Researcher: The target is the probable tail fiber assembly protein of Acyrthosiphon pisum secondary endosymbiont phage 1: MDCNRMVIMNSVNEETYYFGQRKLAWFAGSMKKDYIEAGSWDDKAKAVPYSVYREFALNPAPIGKTLGISEKGDPIWVDIPPKTKHQLITEAEDKKSGLMQGAREVISPLQDAIDLEMATQEETQKLTAWKRYRVLLNRLDTSNAPDIDWPKKPE

The starting binder is a nanobody: QLQLVESGGGLVQAGGSMRLSCAASGTISNYFIGWHRQAPGKQRELVAKIFRERMFYDDSVKGRFTISRDNTKNTVYLQMNSLKVEDTAVYYCAAEPFIRPFGFYWGQGTQVTVSS

Here is the predicted structure of the unmutated complex.
């Protein structure tokens, strides 16, 4: 075992960073072999100066912007398109579906405890609260997204 | 979505020490986890990052700061020794995906103030 490799104090200024061309991705050059072995390396990835990496990878995008790629393969900030009504409704439906699934996972074992006459008073109260929540979720009309009155999650 | 919560910041005298913690809501094995700082009026800059057993430091903090992690707690630490007034900044924990292009997961930041 080569113990000399256990204390690696690399400079962030010595790392070469790459910007992907096939997909928007950042690669650390020191990990290139690992990316290749995993099959995720972009063989057209473009080396960028640290100042470019700092601006586009390390700092948040300006308000209303997202990461894009120029015709020359450089990172750039591009406008985020406004969400359509359809997209807003789809996002609301996805949220409702996720919350319904979460409620089911809480309710199912509590209902088992009730059915087996093993429920504590606390479990019975929790079951009632979560069933009410699920009823309110199920009744939500998401067609008015993003103006939706989401019921408050129990606890 | 990976969530990051920083803690441990505060006021310290120059020459003193402080340890920052960054707790992650999930497994961090596919991320570089790093500490960044932003002084007033300046751009956010990388201070240190860690991936598995590999640690990287900005030259301005080498020998003074140590990044480490506890995999059982999904927590990354920044031990800051020999603090200087110029280390004063908001310190942010960030998860840098090396596989996906969608953004860094950022914490809300913790203020570190070093007084002379």

Where is the site?

Modeller: It includes target Asn10 to Glu15, Lys23 to Ala28 with its short strand, Ser30 to Ser40 in part, and a helix and loop from Tyr50 to Pro60. Numbering is sequential along each chain, with no antibody scheme. All structures and effects here are computed by a prediction model, not measured.

Researcher: The first trial puts valine in place of the binder's Tyr57, in CDR2. What does the tyrosine touch?

Modeller: The starting nanobody cannot be placed reliably on the target, so its contacts are unknown. The mutation probably reduces predicted affinity. The variant is just as hard to place, leaving no structural explanation, and the parent sequence, meaning the best so far, stays.

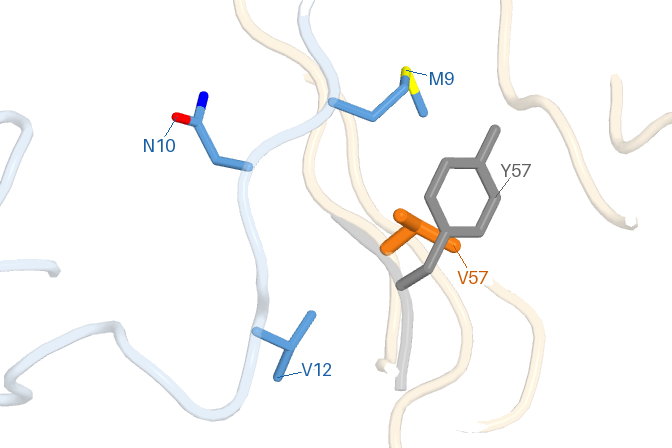
Valine in place of Tyr57 near target Met9, Asn10 and Val12, with the old side chain gray, the new one orange and target residues blue. Each close-up shows one of several predicted models, with close polar atoms joined by dashes; some don't hold up in repeat predictions, and the text doesn't count them.

Researcher: What about threonine in place of Met55, also in CDR2?

Modeller: It scores about level with the parent sequence and is not kept. The shorter, polar side chain leaves the docking unresolved.

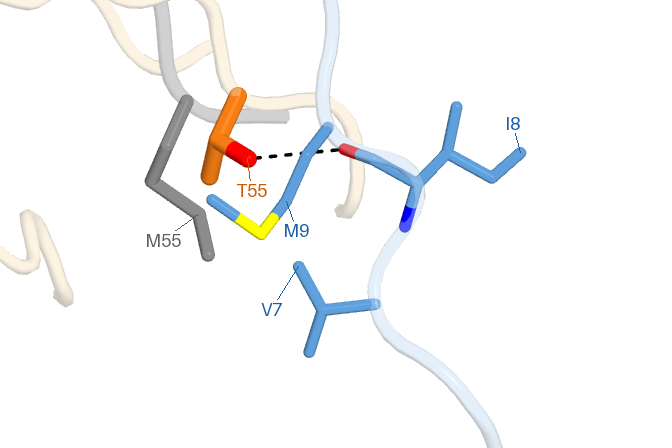
Threonine in place of Met55, with target Val7, Ile8 and Met9.

Researcher: Next come glycine in place of Arg54 in CDR2 and, in CDR3, tyrosine in place of Phe98 and leucine in place of Phe104.

Modeller: That variant is less likely to bind, by the model, and is dropped. Without dependable contacts, I cannot tell which mutation is responsible.

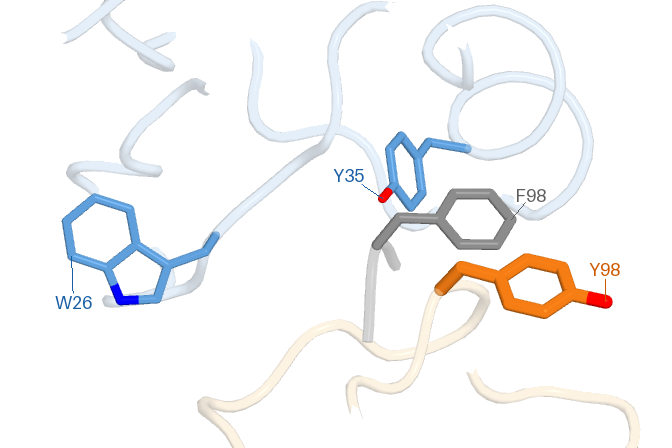
Tyrosine in place of Phe98, with target Trp26 and Tyr35.

Researcher: And histidine in place of Phe56, in CDR2?

Modeller: Predicted affinity is essentially unchanged. The more polar ring brings no settled orientation, and phenylalanine stays.

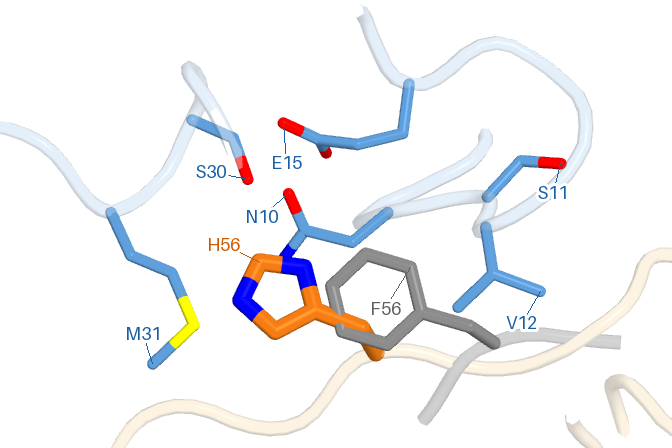
Histidine in place of Phe56, with target Asn10, Val12, Ser30 and Met31.

Researcher: Serine in place of Phe56 removes the ring altogether. What happens?

Modeller: It also scores alongside the parent sequence and is set aside. With the placement still uncertain, this says little about the ring's value in a formed interface.

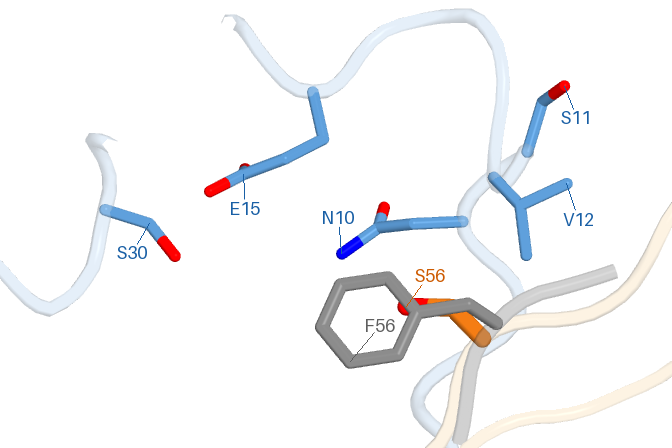
Serine in place of Phe56, with target Asn10, Val12, Glu15 and Ser30.

Researcher: How does serine in place of Ile99, in CDR3, fare?

Modeller: It is expected to enhance affinity and joins the parent sequence. The nanobody now takes a definite position, with Ser99 only grazing target Ala38 and Ser40. Such light contact hardly explains the gain, though a polar residue may suit this edge of the interface better than a greasy one.

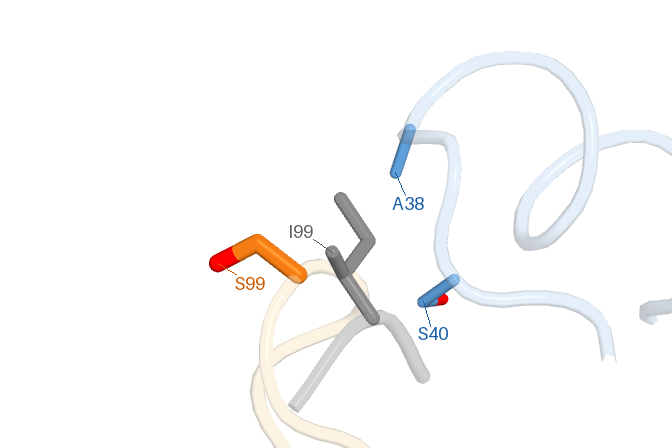
Serine in place of Ile99 beside target Ala38 and Ser40, with the old binder laid onto the new pose.

Researcher: On that background, what does threonine in place of Met55 do?

Modeller: Met55 hydrogen bonds to target Asn10 through its backbone. Predicted affinity holds steady with the mutation, which is not adopted. Threonine makes the same bond, which needs no particular side chain, although binder Gln43 and Arg54 lose contact with target Asn59 and Met31, respectively.

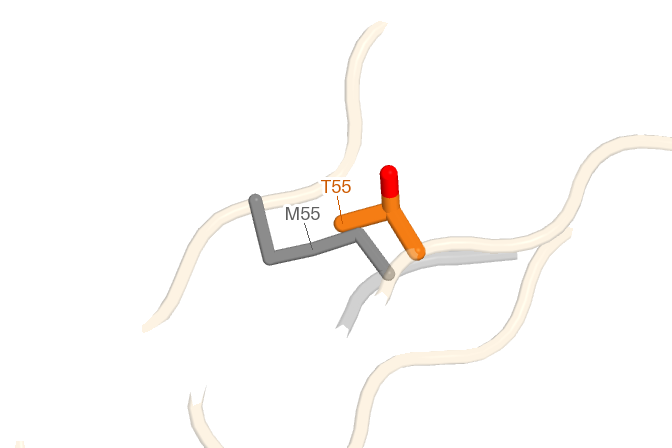
Threonine in place of Met55, with no target residue near enough to draw.

Researcher: Now glutamine in place of Glu96, in CDR3.

Modeller: Glu96 only brushes target Trp26 and Tyr35. With glutamine, predicted affinity is much higher, and the mutation is carried forward. Gln96 hydrogen bonds to the Trp26 backbone and to Tyr35. Elsewhere, binder Lys49 gains a bond to target Ser30, and binder Arg54 leaves Met31. The amide probably helps because it can donate hydrogen bonds, which a carboxylate cannot, and avoids burying a negative charge.

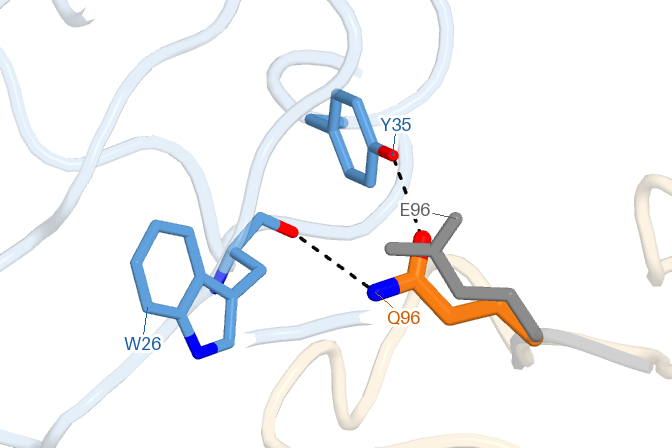
Glutamine in place of Glu96, with target Trp26 and Tyr35.

Researcher: What follows from valine in place of Ile33, in CDR1, with threonine in place of Met55 and isoleucine in place of Phe98?

Modeller: Ile33 has no consistent partner, Met55 has its backbone bond, and Phe98 lies against target Met31, Asp34 and Tyr35 while its backbone bonds to Ser40. The combination scores about the same, so the parent sequence stands. Both backbone bonds survive, but Ile98 misses Met31. Binder Arg52 gains a salt bridge to Asp34 while binder Lys49 and Lys62 lose hydrogen bonds, perhaps an even trade.

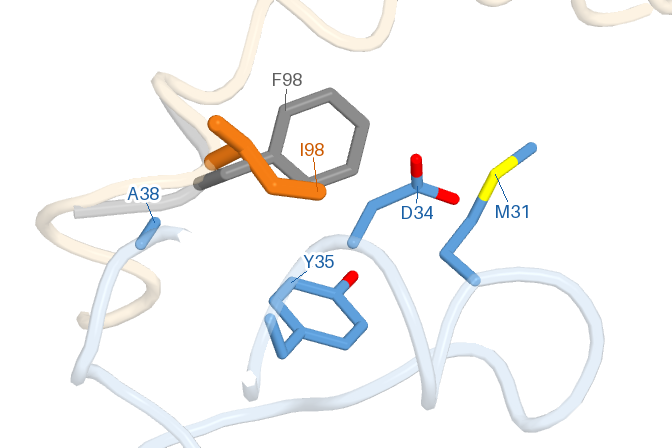
Isoleucine in place of Phe98, with target Met31, Asp34, Tyr35 and Ala38.

Researcher: And valine in place of Phe32, in CDR1?

Modeller: Phe32 rests on target Met31. The variant is about as likely to bind, by the model, and is not retained. Valine still reaches Met31, so that contact seems not to need a ring. The bond from binder Lys49 to target Ser30 disappears without evident cost.

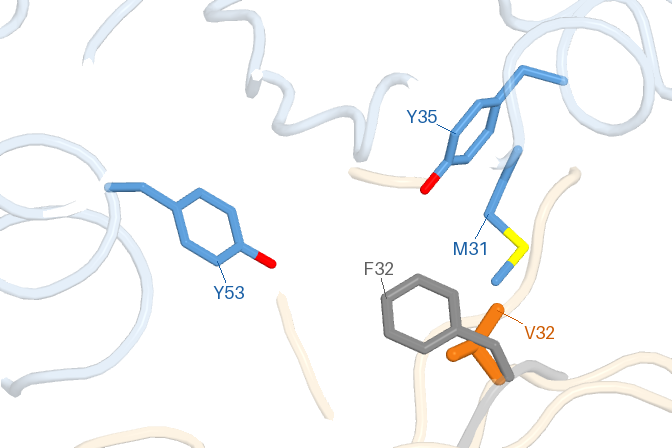
Valine in place of Phe32, with target Met31, Tyr35 and Tyr53.

Researcher: Take lysine in place of Arg52, isoleucine in place of Phe98 and glutamate in place of Phe102.

Modeller: Arg52, in CDR2, has no lasting contact, Phe98 covers target Met31, Asp34 and Tyr35, and Phe102, in CDR3, leans on target Lys23 and Ala25. Predicted affinity hardly moves, and none is kept. Lys52 stays unengaged, Ile98 loses Met31, and Glu102 touches only Ala25. Binder Phe56 and Phe104 also shed some packing while Pro101 adds some, suggesting the interface tolerates small rearrangements.

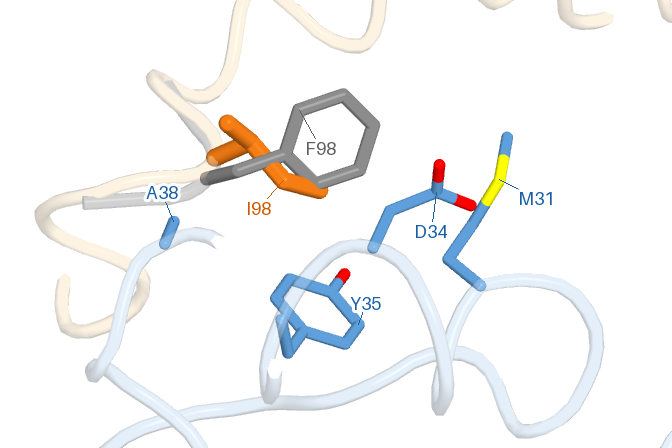
Isoleucine in place of Phe98, beside target Met31, Asp34, Tyr35 and Ala38.

Researcher: What about histidine in place of Phe56, leucine in place of Ser99 and histidine in place of Pro101?

Modeller: Phe56 contacts target Asn10, Ser30 and Met31, and Ser99 skims Ala38 and Ser40. Pro101, in CDR3, nestles against target Phe27, Tyr35 and Ser40 and shares a backbone hydrogen bond with Trp26. The variant scores far below the parent sequence and is discarded. It no longer docks convincingly. Losing proline's rigidity could upset the backbone pairing, and leucine makes position 99 greasy again, but the mutations cannot be separated.

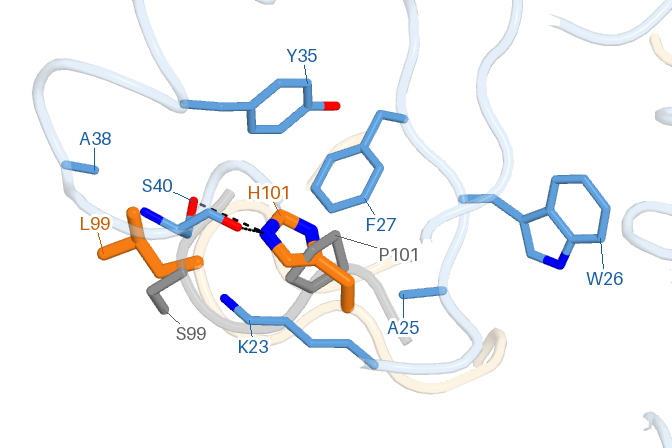
Histidine in place of Pro101 and leucine in place of Ser99, with target Trp26, Phe27, Tyr35, Ala38 and Ser40.

Researcher: What does isoleucine in place of Phe98 do alone, given the ring's contacts with target Met31, Asp34 and Tyr35?

Modeller: No real change in affinity is expected, and Phe98 remains. Here isoleucine keeps all those partners and the backbone bond to Ser40, so an aliphatic side chain appears sufficient. Elsewhere the binder exchanges some hydrogen bonds for packing.

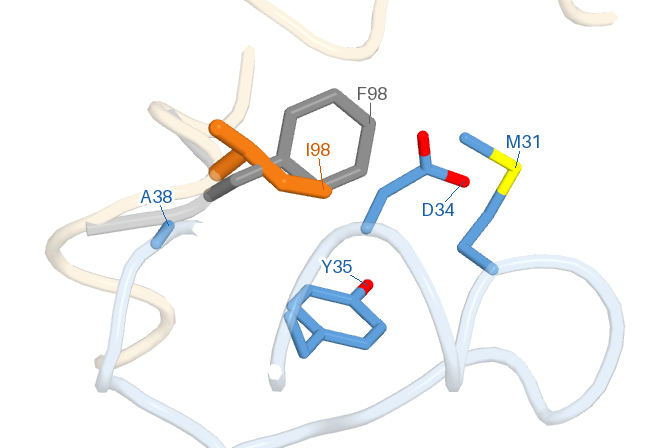
Isoleucine in place of Phe98, near target Met31, Asp34, Tyr35 and Ala38.

Researcher: And glutamate in place of Phe102 alone, where the ring meets target Lys23 and Ala25?

Modeller: It scores on a par with the parent sequence, which stays. Glu102 keeps both contacts and adds a salt bridge to Lys23, while contacts shift elsewhere, including loss of the bond from binder Met55 to target Asn10. The cost of stripping water from the charges may offset their attraction.

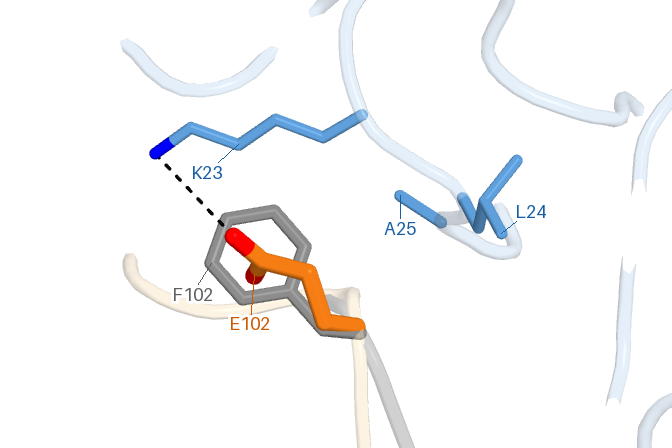
Glutamate in place of Phe102, with target Lys23, Leu24 and Ala25.

Researcher: Suppose leucine in place of Phe32 accompanies threonine in place of Met55 and glutamate in place of Phe102.

Modeller: The old residues meet target Met31, Asn10, and Lys23 with Ala25, respectively. Together the mutations are expected to enhance affinity slightly, and all enter the parent sequence. Those contacts persist, Glu102 forms its salt bridge, and binder Gln96 and Pro101 add packing against target Tyr35 and Ala25, though binder Lys49 loses its bond to Ser30. CDR3 may sit a little more snugly, but no single mutation can take the credit.

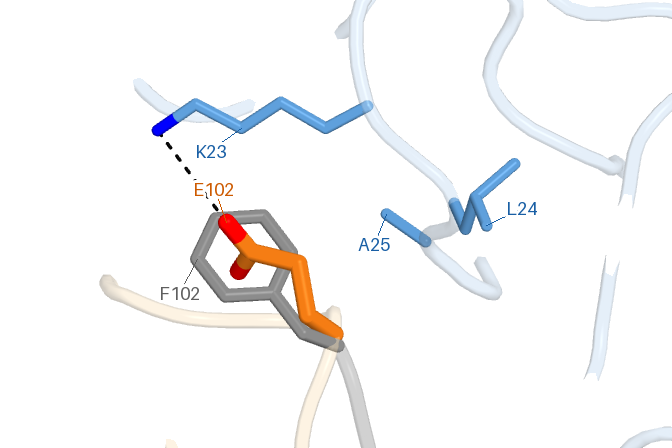
Glutamate in place of Phe102, beside target Lys23, Leu24 and Ala25.

Researcher: Then methionine in place of Leu32, histidine in place of Gln96 and histidine in place of Ser99?

Modeller: Leu32 touches target Met31, Gln96 bonds to Trp26 and Tyr35, and Ser99 sits lightly by Ala38 and Ser40. Predicted affinity is similar, so nothing is carried forward. Met32 additionally reaches target Ala28, His96 reproduces glutamine's bonds, and His99 stays peripheral. That fits a need for a hydrogen bond donor at 96, and for polarity more than smallness at 99.

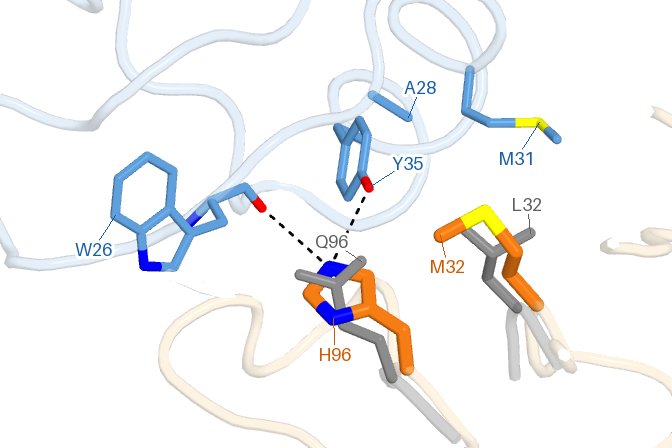
Histidine in place of Gln96 and methionine in place of Leu32, with target Trp26, Ala28, Met31 and Tyr35.

Researcher: How about tyrosine in place of Leu32, against target Met31?

Modeller: Predicted affinity is slightly lower, so leucine stays. Tyr32 keeps Met31 and hydrogen bonds to target Tyr53, while binder Arg44 loses its bond to the backbone of target Leu58. That bond also vanishes harmlessly in the previous trial, so the contacts give no clear explanation. Burying the hydroxyl may cost more than its bond returns.

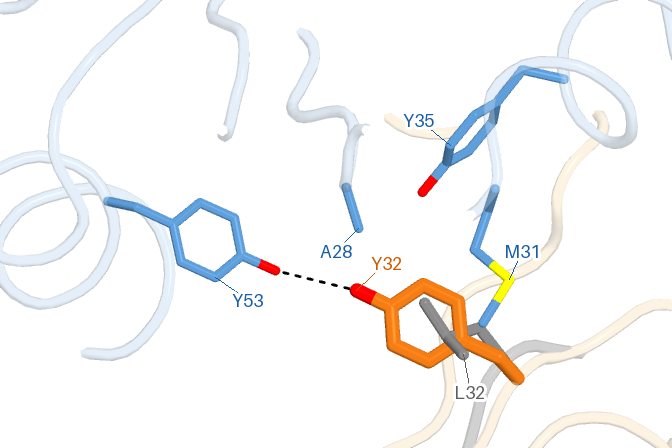
Tyrosine in place of Leu32, with target Ala28, Met31, Tyr35 and Tyr53.

Researcher: Which design is best overall?

Modeller: The one carrying Leu32, Thr55, Gln96, Ser99 and Glu102, which scores far above the start and has a confidently predicted interface: QLQLVESGGGLVQAGGSMRLSCAASGTISNYLIGWHRQAPGKQRELVAKIFRERTFYDDSVKGRFTISRDNTKNTVYLQMNSLKVEDTAVYYCAAQPFSRPEGFYWGQGTQVTVSS

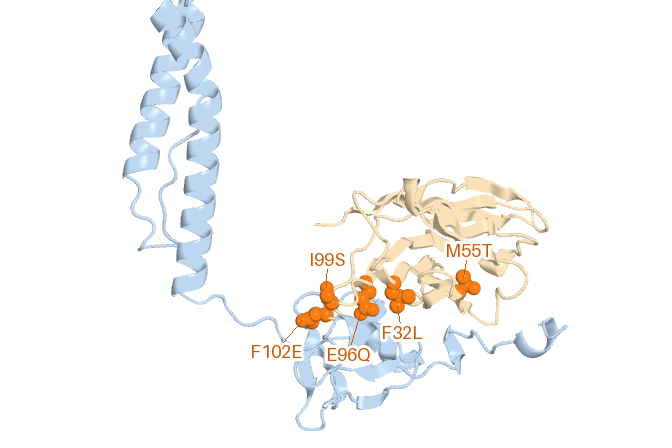
The final complex, with the target pale blue, the binder pale orange and side chains that differ from the start as orange spheres.

Researcher: What does this target want from a binder?

Modeller: The predictions most clearly favor two features in CDR3: a hydrogen bond donor at 96, such as glutamine, facing target Trp26 and Tyr35, and a polar residue at 99. They accept several hydrophobic side chains at 32 and 98, near target Met31, either phenylalanine or glutamate at 102, and methionine or threonine at 55.

The modelled interface also rests on Pro101 pairing with the target's Trp26 backbone, binder residues 55 to 59 running along target Asn10 to Asn13, and framework His36, Arg44 and Trp106 meeting target Leu58. The predictions argue against glutamate at 96, isoleucine at 99 and, mildly, tyrosine at 32. They also favor keeping Phe56 and Pro101, though that evidence comes from combined mutations, and probably Tyr57.